The target is a bacterial nucleoside phosphorylase domain-containing protein, with this sequence: MKINNFQKTTYNPEEHNISNTLRYIAVFQLKYFSDIIMKQTKEAFNILCECEASIEAILNKEISIKFDKITLKNRVFVSFHAEKIIFSTTGNTNVDCVAILTAATAFLSEATGKAIFLTGYITYGHFYLHEERQIMCGKPYVIANQFAENIKINAIVCDKIIKQNLEEARLFTKDDSLFSQLGKSLIFDWDVPVDGSLIQGGIIKKEMFVIDWPRYSLDIFEAIRSYTVEEFYAPFQHIHGNLETLDHEKRTYIDETLLFLNHCLSKSVSLFNSTI

The starting design is a helical minibinder: GVYELFKELVDIAKNSDDPLDEMDKAMKDFIKEHGLSEENQEELVQHAFFIIFTYEMNPDGLPDLLSFFRRLSQ

Here is the predicted structure of the unmutated complex.
Amino acid sequence: MKINNFQKTTYNPEEHNISNTLRYIAVFQLKYFSDIIMKQTKEAFNILCECEASIEAILNKEISIKFDKITLKNRVFVSFHAEKIIFSTTGNTNVDCVAILTAATAFLSEATGKAIFLTGYITYGHFYLHEERQIMCGKPYVIANQFAENIKINAIVCDKIIKQNLEEARLFTKDDSLFSQLGKSLIFDWDVPVDGSLIQGGIIKKEMFVIDWPRYSLDIFEAIRSYTVEEFYAPFQHIHGNLETLDHEKRTYIDETLLFLNHCLSKSVSLFNSTI
Amino acid sequence: GVYELFKELVDIAKNSDDPLDEMDKAMKDFIKEHGLSEENQEELVQHAFFIIFTYEMNPDGLPDLLSFFRRLSQ
């Protein structure tokens, strides 16, 4: 063993500069996916390949920022670990916040249209990532992963700091731009079903911040109608089984998702009911 | 009418180098001309963002979005 090769390959202290670690992260969990892995392993692999293809297409898109356009893949990195999909930003700016919110929303919308159940949680903090070696560590991952596991709705839930930073993102809007209002309506309060309270077992409702992803899914869902559970669930049936045979937890997930979906789809009528 | 505004916003999303600024100007002109309530202004902004988001993420969905706006305007 050459000493020079050992010294060159094992450690670079500059890669661990703490100022380079502050970023946004999103953790998605493919819900009820371990059952699919155990029973239909090749189908589970195909689902992951479809998620990767969807993400690649999304990350190649550009988005408009106040004075610039950015390509999402320059701001957002994505890692796969079985039933977990982890988004992280390259930086810690408000542009990075908009980038991860855009990528996450597009991904959840597209995956839902492909009959994939997803729950995501987005937060902000020090996250250590060695991309080539796929080593990752940080408090925001532990927090986001716990929420992604315990939240029982097909949606993206955001830490309070995400909503605050979106509302304060001056790069997103000019001074008195009407678009300054988006933070208030893109992410809103909802009573989110959460599992695993230390004080009280079972599923409880907790007021949290949720992305309005259904309103950005008009190629999948009609905005001015309500869906029945049968209509919503039908595309999922071939993987997850008949609606009537689902256990209580899966049924709760679907019912809570439907309640949220129908609320979001119904919100768009007030402009057209007024005098104009 | 409002449907013609949405068509203008779609054209801006497709063709403008600075779509957020041009859409903001178009919406402000419409609000001034028609006197929209605060609630209606918020909804209008939400629809304008739907147009930009759709163009940027899935432009093939723009015809469905315009069809939705047409139905709402009737």
């Amino acid at each position: 063993m050459k000493i020079n090769n050992f010294q060159k390959t094992t450690y670079n202290p500059e890669e661990h500069n703490i100022s380079n670690t502050l970023r946004y992260i999103a953790v998605f969990q493919l819900k009820y996916f371990s059952d699919i892995i155990m029973k239909q392993t090749k189908e589970a692999f195909n689902i992951l390949c479809e998620c990767e293809a969807s993400i690649e297409a999304i990350l190649n898109k550009e988005i408009s920022i106040k004075f610039d356009k950015i390509t999402l893949k320059n701001r957002v990195f994505v890692s796969f670990h079985a039933e977990k999909i982890i988004f992280s930003t390259t930086g810690n700016t408000n542009v990075d916040c908009v980038a991860i919110l855009t990528a996450a929303t597009a991904f959840l919308s597209e995956a839902t249209g492909k009959a994939i159940f997803l729950t995501g949680y987005i937060t902000y903090g020090h996250f250590y990532l060695h991309e080539e070696r796929q080593i990752m560590c940080g408090k925001p991952y532990v927090i986001a992963n716990q929420f992604a596991e315990n939240i029982k709705i097909n949606a993206i839930v955001c830490d309070k700091i995400i909503k605050q930073n979106l509302e304060e993102a001056r790069l997103f809007t000019k001074d008195d731009s009407l678009f300054s209002q988006l933070g208030k309506s893109l992410i809103f309060d909802w009573d989110v079903p959460v599992d695993g309270s230390l004080i009280q077992g079972g599923i409880i409702k907790k007021e949290m911040f949720v992305i309005d992803w259904p309103r950005y899914s008009l190629d999948i869902f009609e905005a001015i109608r309500s869906y029945t559970v049968e209509e919503f669930y039908a595309p999922f049936q071939h993987i997850h089984g008949n609606l009537e045979t689902l256990d209580h937890e899966k049924r709760t997930y679907i019912d809570e998702t439907l309640l949220f979906l129908n609320h979001c789809l119904s919100k768009s009528v007030s402009l057209f009911n007024s005098t104009i | 009418g409002v449907y013609e505004l949405f068509k203008e916003l779609v054209d801006i999303a497709k063709n403008s180098d600075d779509p957020l600024d041009e859409m903001d100007k178009a919406m402000k002109d419409f609000i001034k001309e028609h006197g929209l309530s605060e609630e209606n202004q918020e909804e209008l902004v939400q629809h304008a963002f739907f147009i930009i988001f759709t163009y940027e993420m899935n432009p093939d969905g723009l015809p469905d979005l315009l069809s939705f706006f047409r139905r709402l305007s009737q």

Its second and third helices lie across the target's Leu178, Phe179 and Leu182, with the third also running past Arg215 and Tyr216. Its first and fourth helices meet the target around Phe272. Every structure and binding outcome here comes from computational prediction, not measurement. Substitutions are all in the binder, and each mutant is compared with the current lead, initially the starting design.

The binder's Ile52, in helix 3, has no steady target contact. Evaluate I52E: better binder, worse binder, or equivalent?

Prediction: Much worse. Glutamate only grazes the target's Ser64. It probably brings a charge, with no partner, close to the hydrophobic surface around the target's Phe179.

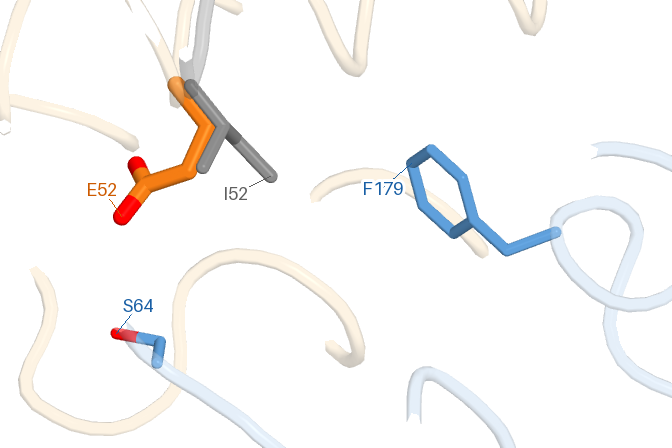
I52E beside the target's Ser64 and Phe179, with the old side chain gray, the new one orange and target residues blue. Here and below, any dashes link polar atoms that lie close in one sampled model; some don't hold up in repeat predictions, and the text doesn't count them.

The binder's Gln46, in helix 3, hydrogen-bonds to the side chain and backbone of the target's Ser185 and touches Arg215. Would one anticipate weaker binding from Q46E?

Prediction: Yes, far weaker. Glutamate forms a salt bridge with the target's Arg215, but loses the backbone bond and sits near the acidic Asp212. A neutral amide, which can donate hydrogen bonds, seems better suited here.

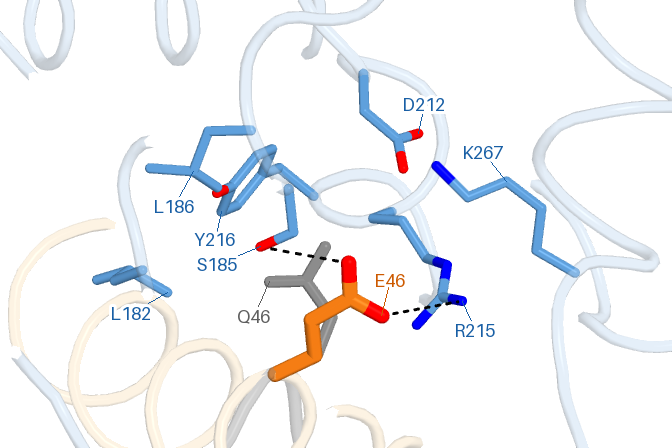
Q46E with the target's Ser185, Asp212 and Arg215.

The binder's Gln41, also in helix 3, just brushes the target's Leu178 and Gln181. Does Q41Y retain, exceed, or fall short of the current lead's binding?

Prediction: It falls far short. The mutant cannot be placed reliably on the target, so no contacts explain the loss, though the ring may be too bulky.

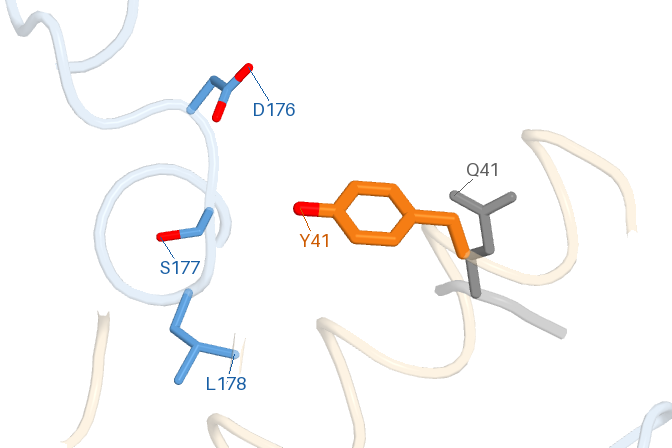
Q41Y near the target's Asp176, Ser177 and Leu178.

The binder's Leu20, in helix 2, rests against the target's Ser64 and Phe179. Statement: L20Y would impair recognition of the target. True?

Prediction: Not true; recognition would improve. Tyrosine keeps both contacts and adds the target's Phe172, probably filling this aromatic corner more fully. L20Y is carried forward in the current lead.

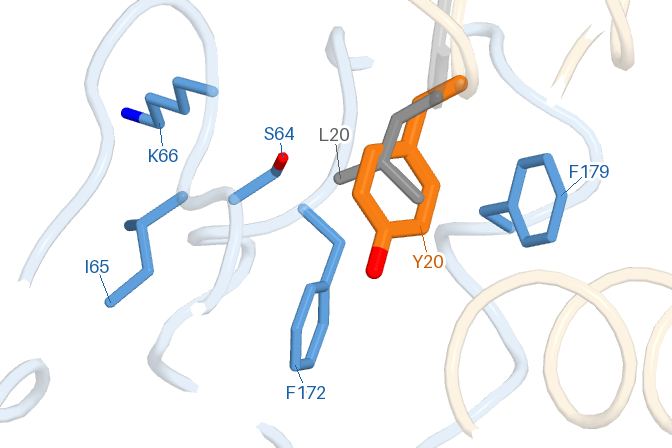
L20Y with the target's Ser64, Phe172 and Phe179.

The binder's Val2, at the start of helix 1, touches the target's Phe272 and Ile276. Does V2P tend to improve or spoil binding?

Prediction: It spoils it badly. Proline touches the target's Phe272 and Thr275, but the binder shifts, and its helix 2 loses contacts with the target's Ser64, Ser177 and Leu178. The rigid proline may disturb how the whole binder is seated.

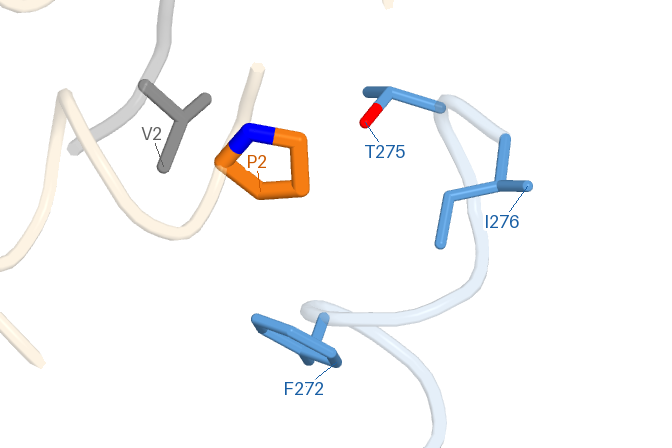
V2P with the target's Phe272, Thr275 and Ile276.

The binder's Tyr20 contacts the target's Ser64, Phe172 and Phe179, while its Phe69, in helix 4, meets the target's Phe272. Evaluate Y20F+F69M: better, worse, or equivalent?

Prediction: Worse. Phe20 keeps the same partners, whereas Met69 finds no lasting one. The lost aromatic contact is a plausible cause, but the missing tyrosine hydroxyl could also matter.

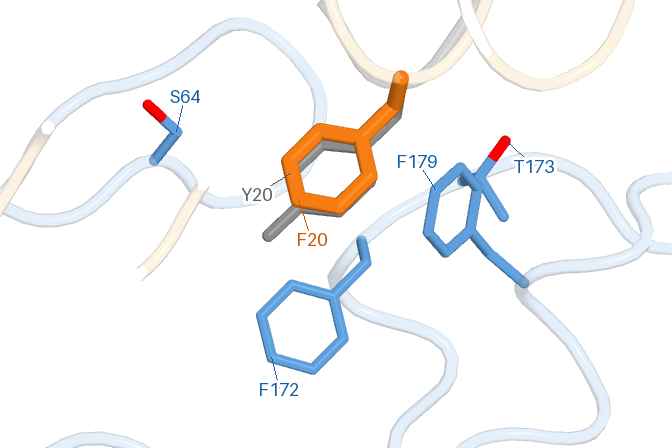
Y20F with the target's Ser64, Phe172 and Phe179.

The binder's Glu56, in helix 3, lies against the target's Ile63 and hydrogen-bonds to Ser64, which Tyr20 also touches. Would one anticipate Y20N+E56N to bind less well than the current lead?

Prediction: Yes, much less well. Asn20 retains only the target's Phe172, and Asn56 merely skims the Glu62 to Ser64 strand. Both side chains may be too short, though their effects cannot be separated.

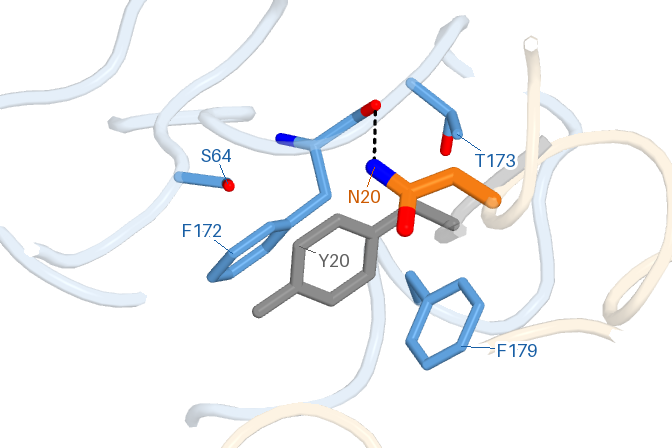
Y20N with the target's Ser64, Phe172 and Phe179.

The binder's Phe68, in helix 4, nestles against the target's Leu218, Ala223 and Ile224. Does F68Y retain, exceed, or fall short of the current lead's binding?

Prediction: It falls short. Tyrosine keeps those contacts and hydrogen-bonds to the target's Ser268, but the binder's His47 loses its bond to that serine's backbone. The hydroxyl may simply trade one bond for another while making a greasy site more polar.

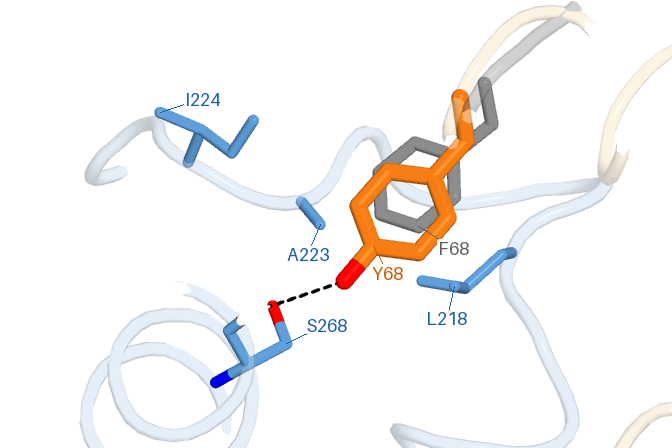
F68Y with the target's Leu218, Ala223, Ile224 and Ser268.

In the current lead, Tyr20 sits by the target's Ser64, Phe172 and Phe179, and Gln46 hydrogen-bonds to the target's Ser185 and Arg215. Statement: Y20W+Q46E would impair recognition. True?

Prediction: True, and severely. Tryptophan adds a contact with the target's Thr173, and glutamate again pairs with Arg215. Q46E alone was very damaging in the starting design and could account for the loss, leaving tryptophan's own effect unknown.

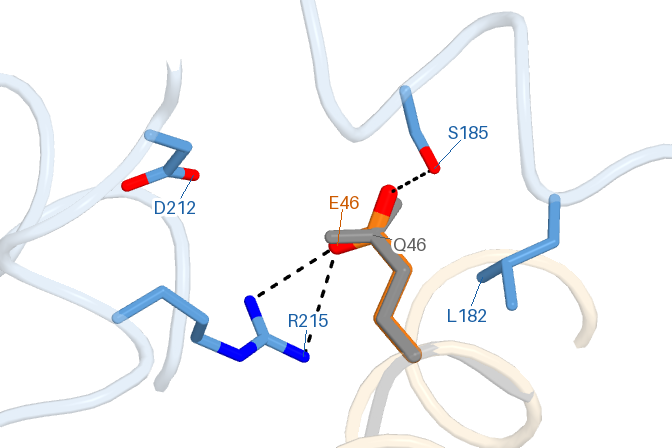
Q46E with the target's Leu182, Ser185, Asp212 and Arg215.

The binder's Asn40, early in helix 3, touches the target's Leu271 and hydrogen-bonds to Ser274. Is N40Q likely to help or harm binding?

Prediction: It helps. Glutamine stays against the target's Leu271 but gives up the hydrogen bond. The binder's Val2 gains contact with that leucine, and its Glu43 with the target's Ser268 and Val269. The longer side chain may let this edge settle better, although contacts are lost elsewhere. N40Q joins L20Y in the current lead.

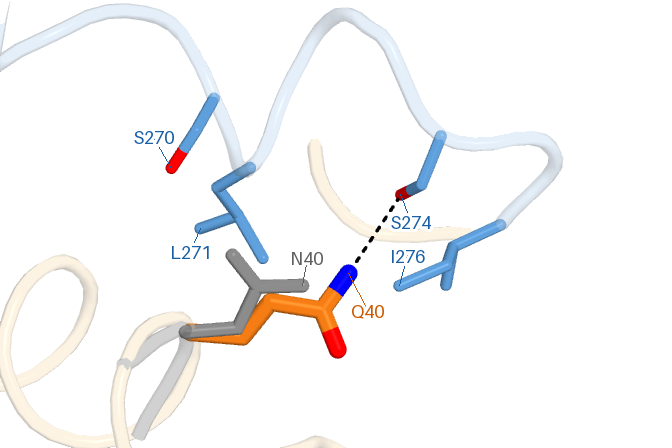
N40Q with the target's Ser270, Leu271 and Ser274.

The binder's Glu56 now touches the target's Ile63 and bonds to the backbone of Ser64. Evaluate E56D: better, worse, or equivalent?

Prediction: Worse. Aspartate keeps both interactions and even adds a hydrogen bond to the target's Ser64, so local contacts do not explain the result. Its shorter reach may tug on helix 3, where the binder's His47 and Phe50 lose touch with the target's Phe221.

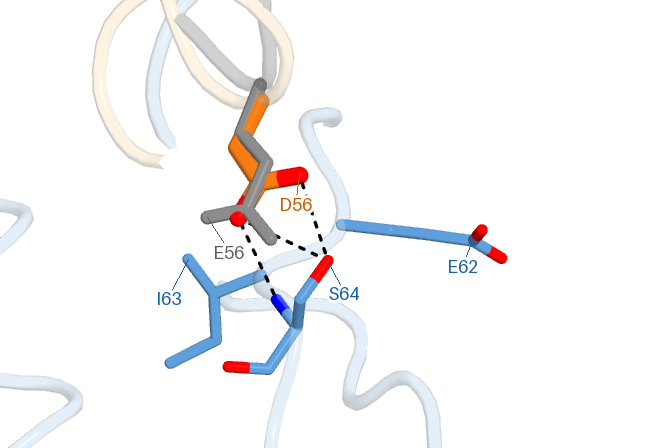
E56D with the target's Glu62, Ile63 and Ser64.

The binder's His34, at the end of helix 2, leans on the target's Ile276. Would one anticipate weaker binding from H34N?

Prediction: No, comparable binding. Asparagine makes the same contact, suggesting that this peripheral site needs no ring. The current lead is unchanged.

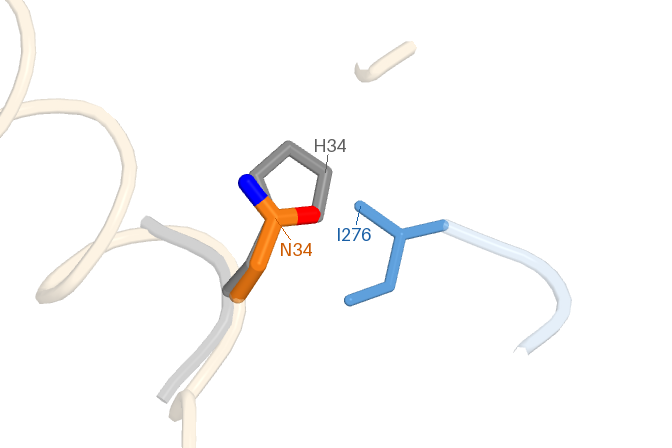
H34N beside the target's Ile276.

In helix 3, the binder's Glu39 grazes the target's Ser270, and its Phe49 sits among the target's Phe172, Leu182, Leu186 and Tyr216. Does E39S+F49L retain, exceed, or fall short of the current lead's binding?

Prediction: It falls short. Ser39 has no stable contact, and Leu49 reaches only the target's Phe179 and Leu182. An underfilled hydrophobic pocket is a likely explanation, but neither substitution is tested alone.

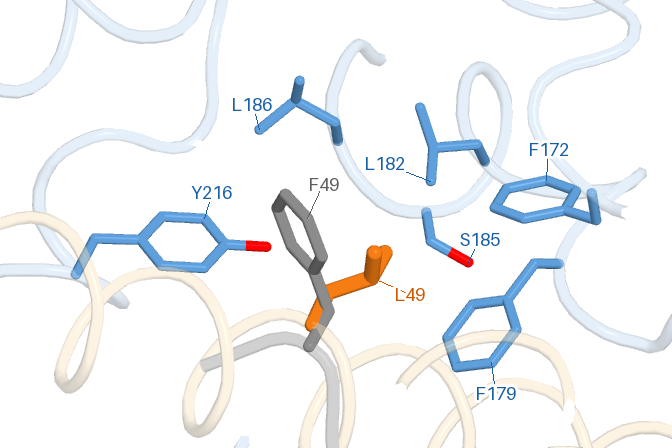
F49L with the target's Phe172, Phe179, Leu182, Leu186 and Tyr216.

The binder's His34 touches the target's Ile276. Its His47, in helix 3, hydrogen-bonds to the target's Arg215 and the Ser268 backbone, and contacts Phe221 and Phe272. Statement: H34N+H47N would impair recognition. True?

Prediction: Not true; recognition would improve. Asn34 still touches the target's Ile276, while Asn47 keeps only the Arg215 bond. Elsewhere, the binder's Phe6, Pro19 and Tyr20 gain contacts with the target's Leu271, Ser64 and Leu171, respectively. Since H34N alone made little difference, H47N probably drives the gain, perhaps by relieving crowding. Both substitutions are kept.

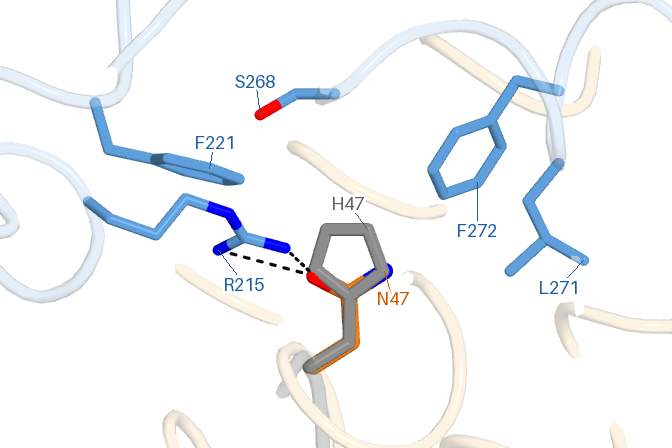
H47N with the target's Arg215, Phe221, Ser268 and Phe272.

The best design overall, L20Y+H34N+N40Q+H47N, is predicted to bind far better than the start, with a confidently modelled interface: GVYELFKELVDIAKNSDDPYDEMDKAMKDFIKENGLSEEQQEELVQNAFFIIFTYEMNPDGLPDLLSFFRRLSQ

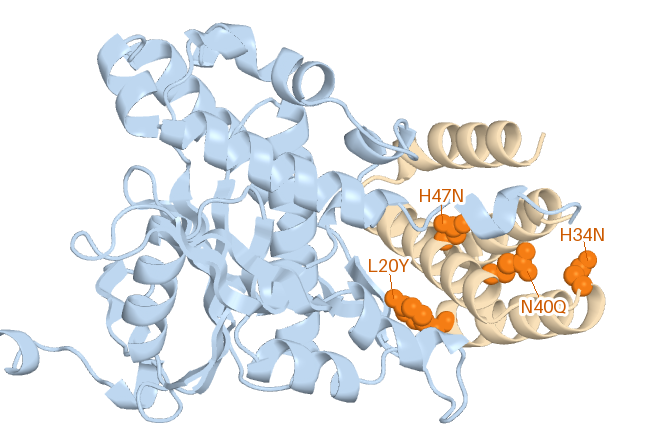
The final complex, with the target pale blue, the binder pale orange and side chains that differ from the start as orange spheres.

For this target, the predictions favor a broad hydrophobic face. The binder's Met27, Val45 and Ile52 cover the target's patch around Phe179, with Tyr20 extending to Phe172. Binder phenylalanines at 49, 50 and 53 surround the target's Tyr216, while those at 68 and 69 meet its Ile224 and Phe272. Among the binder's polar positions, the predictions favor glutamine at 40, 41 and 46, a compact asparagine at 47 facing the target's Arg215, and glutamate at 56 reaching the Ser64 backbone. Position 34 accepts histidine or asparagine.

The predictions argue against glutamate at binder positions 46 and 52, tyrosine at 41 and 68, proline at 2 and a shorter side chain at 56. Less certainly, they disfavor giving up the rings at 20, 49 and 69. An added hydrogen bond or salt bridge does not by itself bring better predicted binding here.